Reshaping a minibinder for a prolyl isomerase

The binder covers a surface of aromatic and aliphatic side chains, bordered by exposed backbone and a polar, strand-rich edge. That surface belongs to a peptidyl-prolyl cis-trans isomerase from Alphaproteobacteria. All the structures and binding outcomes here are computer predictions, not measurements.

The target sequence: MQTAKQGDTVLIDYTVRTTDGSVVGGTEENGPQELKIGGGEIFPEIETALDGMDVGSEQTVTVTADNAFGQRREDMVIQIPREQLPPDSQPQPGMTLSAQQQDGSTVNLTITAVEEQSITADGNHPLAGQDLHFGLTLREIKPAA

The starting binder, 63 residues long: MDYEEHYFWLNGKRLRLVLYDNGNYAIYEVINEYGDEEPYFPTDDEWIQIIFKFYKYREYFRR

The predicted pose of the binder on its target:
Amino acid sequence: MQTAKQGDTVLIDYTVRTTDGSVVGGTEENGPQELKIGGGEIFPEIETALDGMDVGSEQTVTVTADNAFGQRREDMVIQIPREQLPPDSQPQPGMTLSAQQQDGSTVNLTITAVEEQSITADGNHPLAGQDLHFGLTLREIKPAA
Amino acid sequence: MDYEEHYFWLNGKRLRLVLYDNGNYAIYEVINEYGDEEPYFPTDDEWIQIIFKFYKYREYFRR
Repeated sequence: MQTAKQGDTVLIDYTVRTTDGSVVGGTEENGPQELKIGGGEIFPEIETALDGMDVGSEQTVTVTADNAFGQRREDMVIQIPREQLPPDSQPQPGMTLSAQQQDGSTVNLTITAVEEQSITADGNHPLAGQDLHFGLTLREIKPAA
Repeated sequence: MDYEEHYFWLNGKRLRLVLYDNGNYAIYEVINEYGDEEPYFPTDDEWIQIIFKFYKYREYFRR
């Protein structure tokens, strides 16, 4: 029986759900994820869960929003006057607006409401505020190179 | 302004993650061999893959 430990490189399968049960990701389509235990380059909750995990076993692990995409921020929900939108735009709730800032970075906003003179746009990451519930399976501990 | 960039494959697409010194980021898809790029908006599943790959840079994704 093989048991994972700090320093190992492993293959895992996972399914990720938000708290409401919706699946938001997983390895079903892309195949198992390779990762190295230790070094602080993976979700801390998953690293802790993998340390001591037996090959072939399963665990449910919750990654808090603070360790994932962060909490929602109310100050990222803004009103945009319609005159600031491209003249041929047709804003609808659910649409994403993208603007390139002077530094070259991109601001992504999701339209949540459309009114006569303005729209309400949400700049939060789509997964902000979400705890991520991983169903993990340890598939393999890879041999040392 | 200084930045670092990371090219990677995601679901058969070639993407470039740009991390600026001011804490902002951008993601582009390389759409042809001539170097043309478009802003890219990952799906939820793609974001899970991205944060796994770039966890040490996770603060960039938390705005």

The binder's helix and the loop after it lie across the hydrophobic area, while its sheet meets the polar edge. Each design below changes the working design, meaning the best so far, and is compared with it.

1. What do F52W and K56T do together? F52, in the binder's helix, rests against target Y14, L35, F43, I46 and F134, while loop residue K56 grazes target E41. Predicted binding is about the same, so the starting binder remains the working design. W52 trades target F43 for I12, Q33 and I42, and T56 makes no lasting contact. The hydrophobic patch seems to have room for a larger ring without rewarding it.

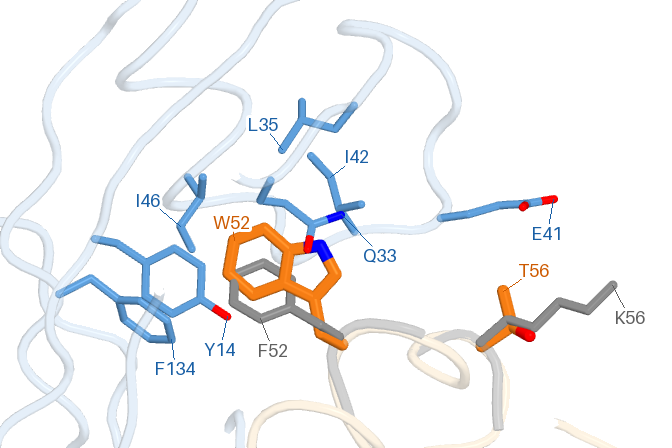
F52W and K56T near target Y14, E41, I42 and F134, with old side chains in gray, new ones in orange and target residues in blue. Here and below, any dashes link polar atoms that lie close in one sampled model; the text follows the consensus of the predictions, so the two can differ.

2. How does D45E fare? D45, in the binder's helix, lies against target G25 and hydrogen-bonds to the backbone of V24 and G26. The model finds no real difference, and D45 stays. The longer glutamate touches target V24 and G25 without those bonds, while binder Q49 picks up a hydrogen bond to target N30. New contacts like this may offset the lost ones.

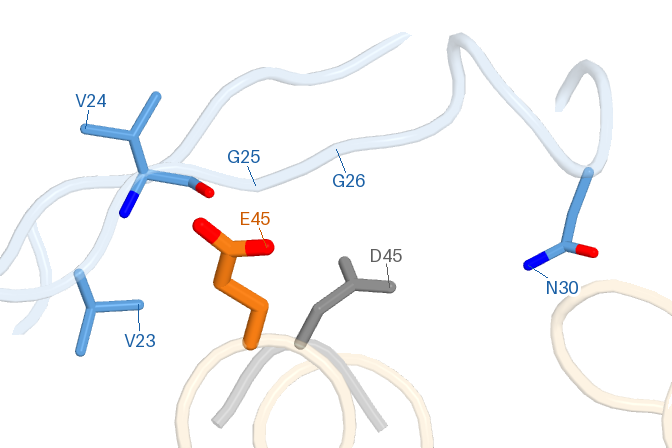
D45E beside target V24, G25, G26 and N30.

3. What comes of F41M? The binder's F41 sits in the loop before the helix, against target S98 and N108. The design is about as likely to bind, by the model, and is set aside. Methionine holds on to target N108 and exchanges S98 for P126, suggesting that an aromatic ring is not essential here.

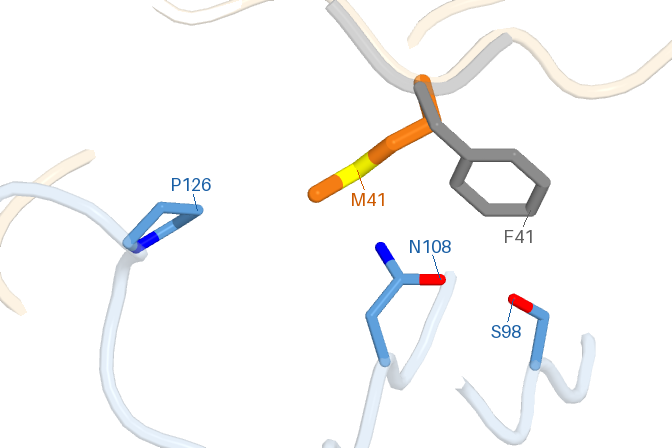
F41M with target S98, N108 and P126.

4. Does D2G make a difference? D2, near the binder's N-terminus, has no stable contact with the target. The prediction is essentially unchanged, and D2 is retained. Glycine makes no contact either, so the lost charge and added flexibility probably fall too far from the interface to matter.

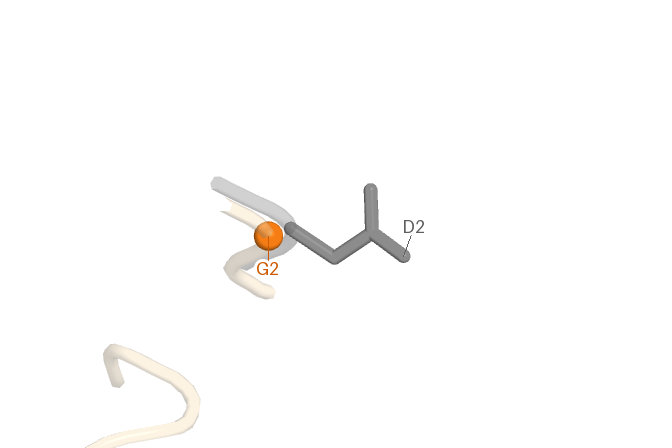
D2G, with no target residue near enough to draw.

5. What about P39A? P39 lies in the binder's fourth strand and does not consistently touch the target. There is neither a predicted gain nor a loss, so proline stays. Alanine also stands clear of the target, and the strand apparently manages without proline's rigidity.

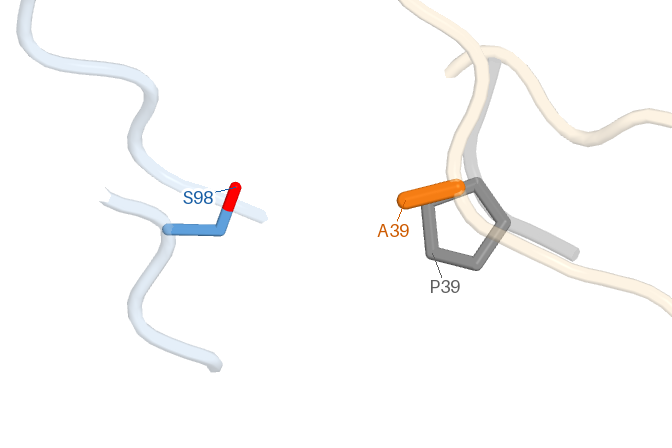
P39A near target S98.

6. What happens with Y28E? From the binder's third strand, Y28 hydrogen-bonds to target Q100 and the backbone of G104. The result is a predicted gain, and this becomes the working design. E28 has no regular partner in this structure. Elsewhere, binder R62 gains hydrogen bonds to the backbone of target N67 and A68, and binder W47 loses its bond to target H125. Those R62 bonds also appear in design 1 to no advantage, so the contacts do not readily explain the improvement.

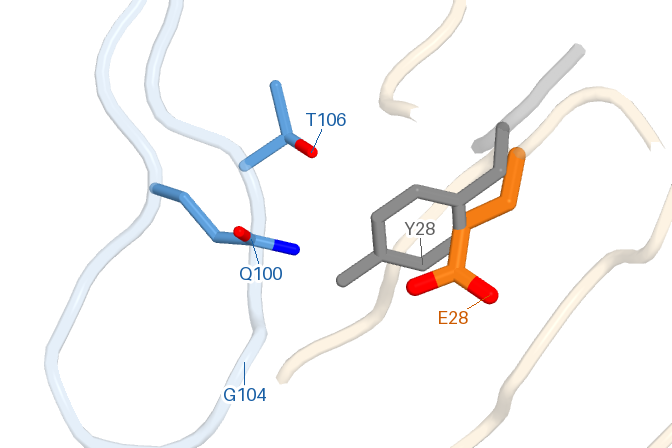
Y28E near target Q100, G104 and T106.

7. How do Y55W and K56E work as a pair? Just past the binder's helix, Y55 covers target E41 through P44 and hydrogen-bonds to the backbone of N67, while K56 leans on target E41. Predicted binding holds level, and neither substitution is kept. W55 covers the same stretch but bonds to the backbone of target G40 instead, and E56 loses contact. Either large aromatic seems able to shield this partly hydrophobic ridge.

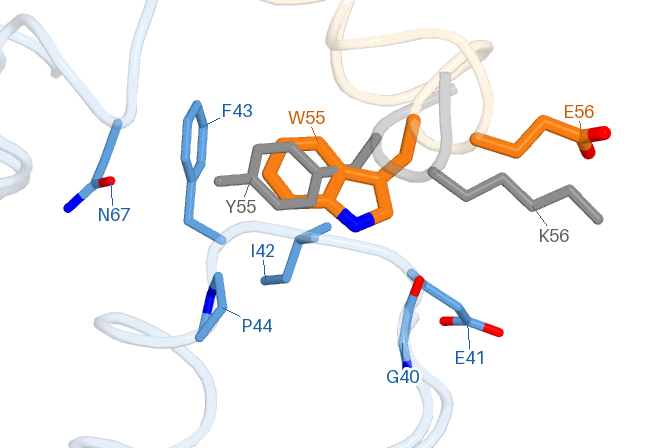
Y55W and K56E with target G40, E41, I42, F43, P44 and N67.

8. What does R63F do? The binder's C-terminal residue, R63, only brushes target R73 and M76. This design is far less likely to bind, by the model, and is dropped. F63 settles against target R73, but neighboring binder R62 loses its backbone bonds to target N67 and A68. The ring may draw the tail out of position, though that is an uncertain explanation for so large an effect.

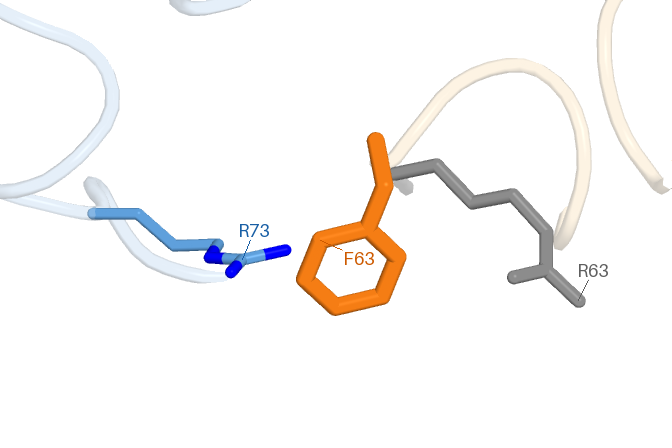
R63F beside target R73.

9. What follows from combining D45S and R62Y? D45 ties the binder's helix to target V24, G25 and G26. In the tail, R62 lies on target F69 and G70 and hydrogen-bonds to the backbone of D66, N67 and A68. The pair brings a predicted loss and is not adopted. S45 keeps only the backbone bond to target V24, while Y62 keeps target D66, F69 and G70 but releases N67 and A68. Tyrosine cannot match arginine's spread of hydrogen-bond donors, a plausible cause, but either substitution could be responsible.

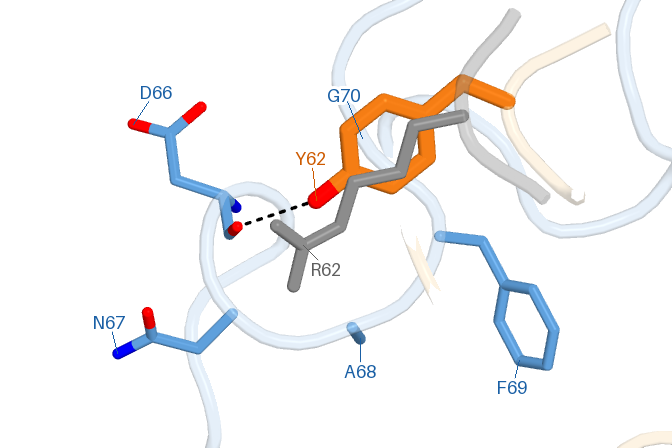
R62Y with target D66, N67, A68, F69 and G70.

10. How does the binder respond to Y20K? Y20, on its second strand, rests on target S105. The model makes this design less likely to bind, so tyrosine stays. Lysine gives up that contact and hydrogen-bonds to the backbone of target D103. A flat ring probably covers this edge better than a flexible, charged chain.

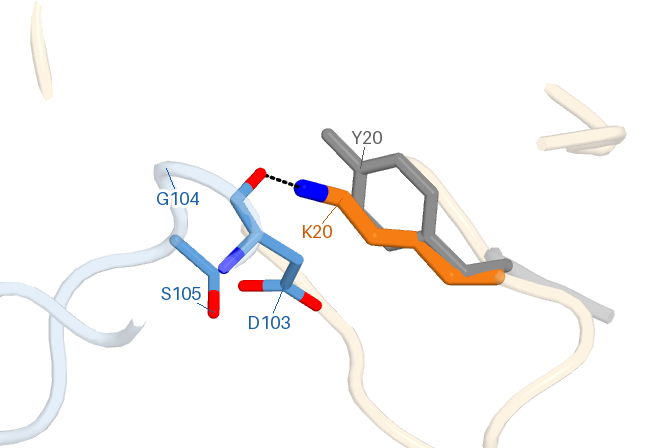
Y20K near target D103, G104 and S105.

11. What is the effect of N24L? N24, in the binder's third strand, touches target S105 and hydrogen-bonds to D103. The predicted loss is large, and the working design stands. The pose shifts, with L24 now against target M76, V107 and G123, and binder N22 also loses its bond to target D103. Leucine's side chain cannot hydrogen-bond, which suggests that polar contacts help keep the sheet aligned.

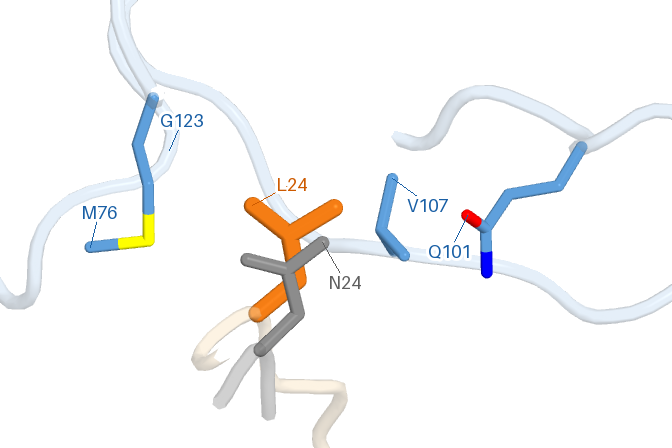
N24L with target M76, Q101, V107 and G123, the old binder overlaid on the new pose.

12. Where does F52L lead? In the working design, helix residue F52 contacts target Y14, Q33, L35, F43, I46 and F134. The odds of binding hardly move in the model, and phenylalanine remains. The smaller leucine reaches target Y14, I42 and F43. Taken with design 1, this suggests that the patch accepts hydrophobic side chains of quite different sizes.

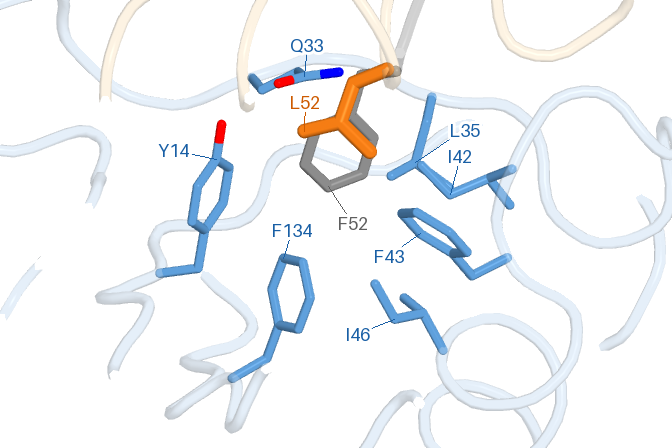
F52L among target Y14, L35, I42, F43, I46 and F134.

13. What does D44Y bring? D44, early in the binder's helix, lies against target V24 and L127. The design is more likely to bind, by the model, and takes over as the working design, carrying Y28E with it. Y44 keeps both contacts and adds target P126, although binder F52 slips away from target L35, F43 and I46. With three nonpolar neighbors, an aromatic ring is probably a better match than a carboxylate that prefers water.

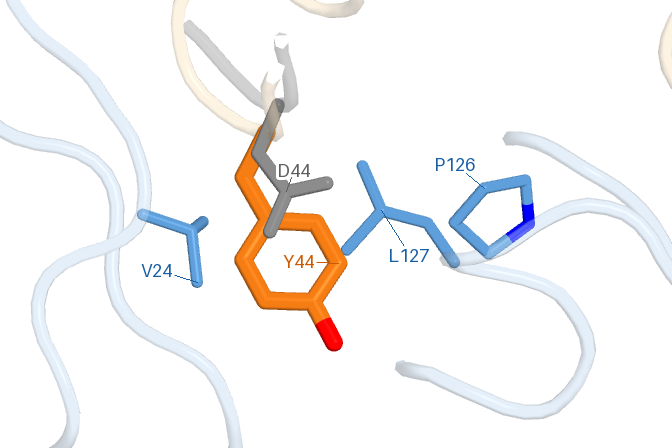
D44Y with target V24, P126 and L127.

14. How does W47Y turn out? W47 projects from the binder's helix onto target F69 and H125. The substitution gives a large predicted loss and is discarded. Y47 keeps both partners and even adds target P126, while binder R62 loses its hold on target A68 and G70. The local contacts do not account for the drop, though tryptophan's broader ring may seat the helix better.

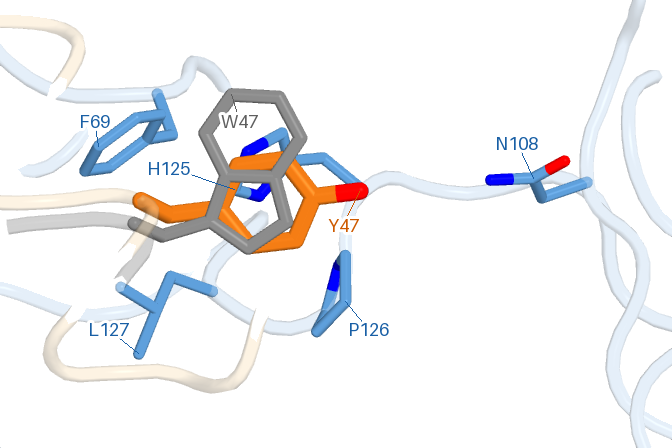
W47Y near target F69, H125, P126 and L127.

15. What happens when F41A is paired with R58H? Binder loop residue F41 now lies on target T96, L97 and N108, while R58, in the C-terminal loop, has no settled contact. Together they yield a predicted gain, and both join the working design. A41 just skims target T96. H58 rests on target F43 and hydrogen-bonds to the backbone of N67 and A68, as binder R62 lets go of N67. Binder Y20 and N24 also gain contacts with target T106 and V107, respectively. Histidine may anchor the loop, or alanine may let the sheet settle, but neither is tested alone.

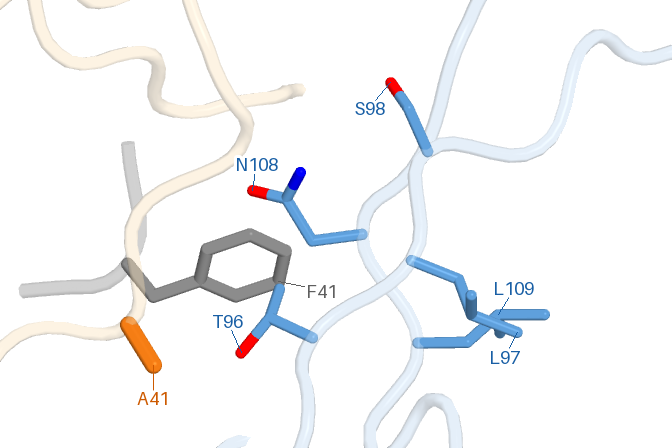
F41A near target T96, L97, S98 and N108.

16. What does F61K do? F61, in the binder's tail, lies against target F69. By the model, this design is much less likely to bind, and F61 stays. Lysine finds no steady partner, and binder H58 loses its contacts with target F43 and N67. The pairing of the two phenylalanine rings probably helps hold the whole loop in place.

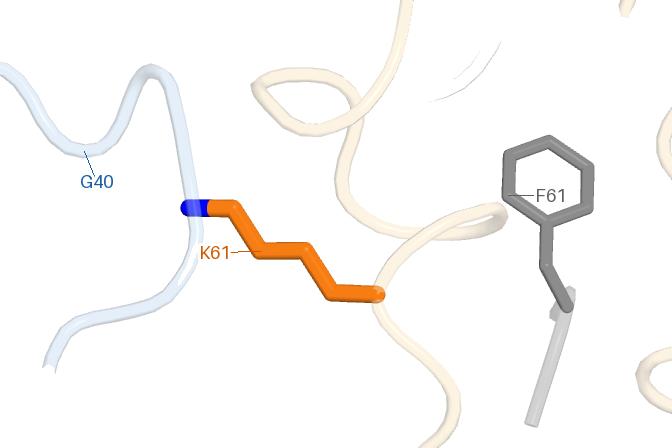
F61K near target G40, the old binder overlaid on the new pose.

The best overall is design 15, which carries Y28E, F41A, D44Y and R58H. It is far more likely to bind than the start, by the model, and its predicted interface is confident. In that complex, binder E28 does have a partner, hydrogen-bonding to target S98.

The final sequence: MDYEEHYFWLNGKRLRLVLYDNGNYAIEEVINEYGDEEPYAPTYDEWIQIIFKFYKYHEYFRR

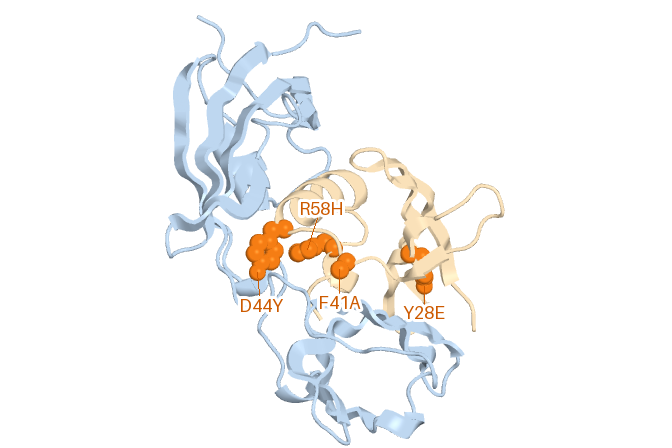
The final complex, with the target in pale blue, the binder in pale orange and side chains that differ from the start as orange spheres.

So what does this target want? The predictions favor a hydrophobic helix face, with tyrosine at binder position 44 against target V24, P126 and L127, and tryptophan at 47 against target H125. Binder I48 and I51, never varied, join F52 and Y55 over the patch around target Y14, I42 and F43. Position 52 tolerates several hydrophobic sizes, and 55 takes tyrosine or tryptophan.

Around that core, the model favors phenylalanine at binder position 61 against target F69, and hydrogen-bond donors such as H58 and R62 facing the backbone of target D66 through A68. On the binder's sheet, it prefers tyrosine at 20, polar asparagine at 24 and glutamate over tyrosine at 28, while the nearby loop needs no ring at 41. The predictions argue against lysine in place of the binder's rings at 20 or 61, tyrosine at 47, leucine at 24, phenylalanine at 63, and the combination of serine at 45 with tyrosine at 62.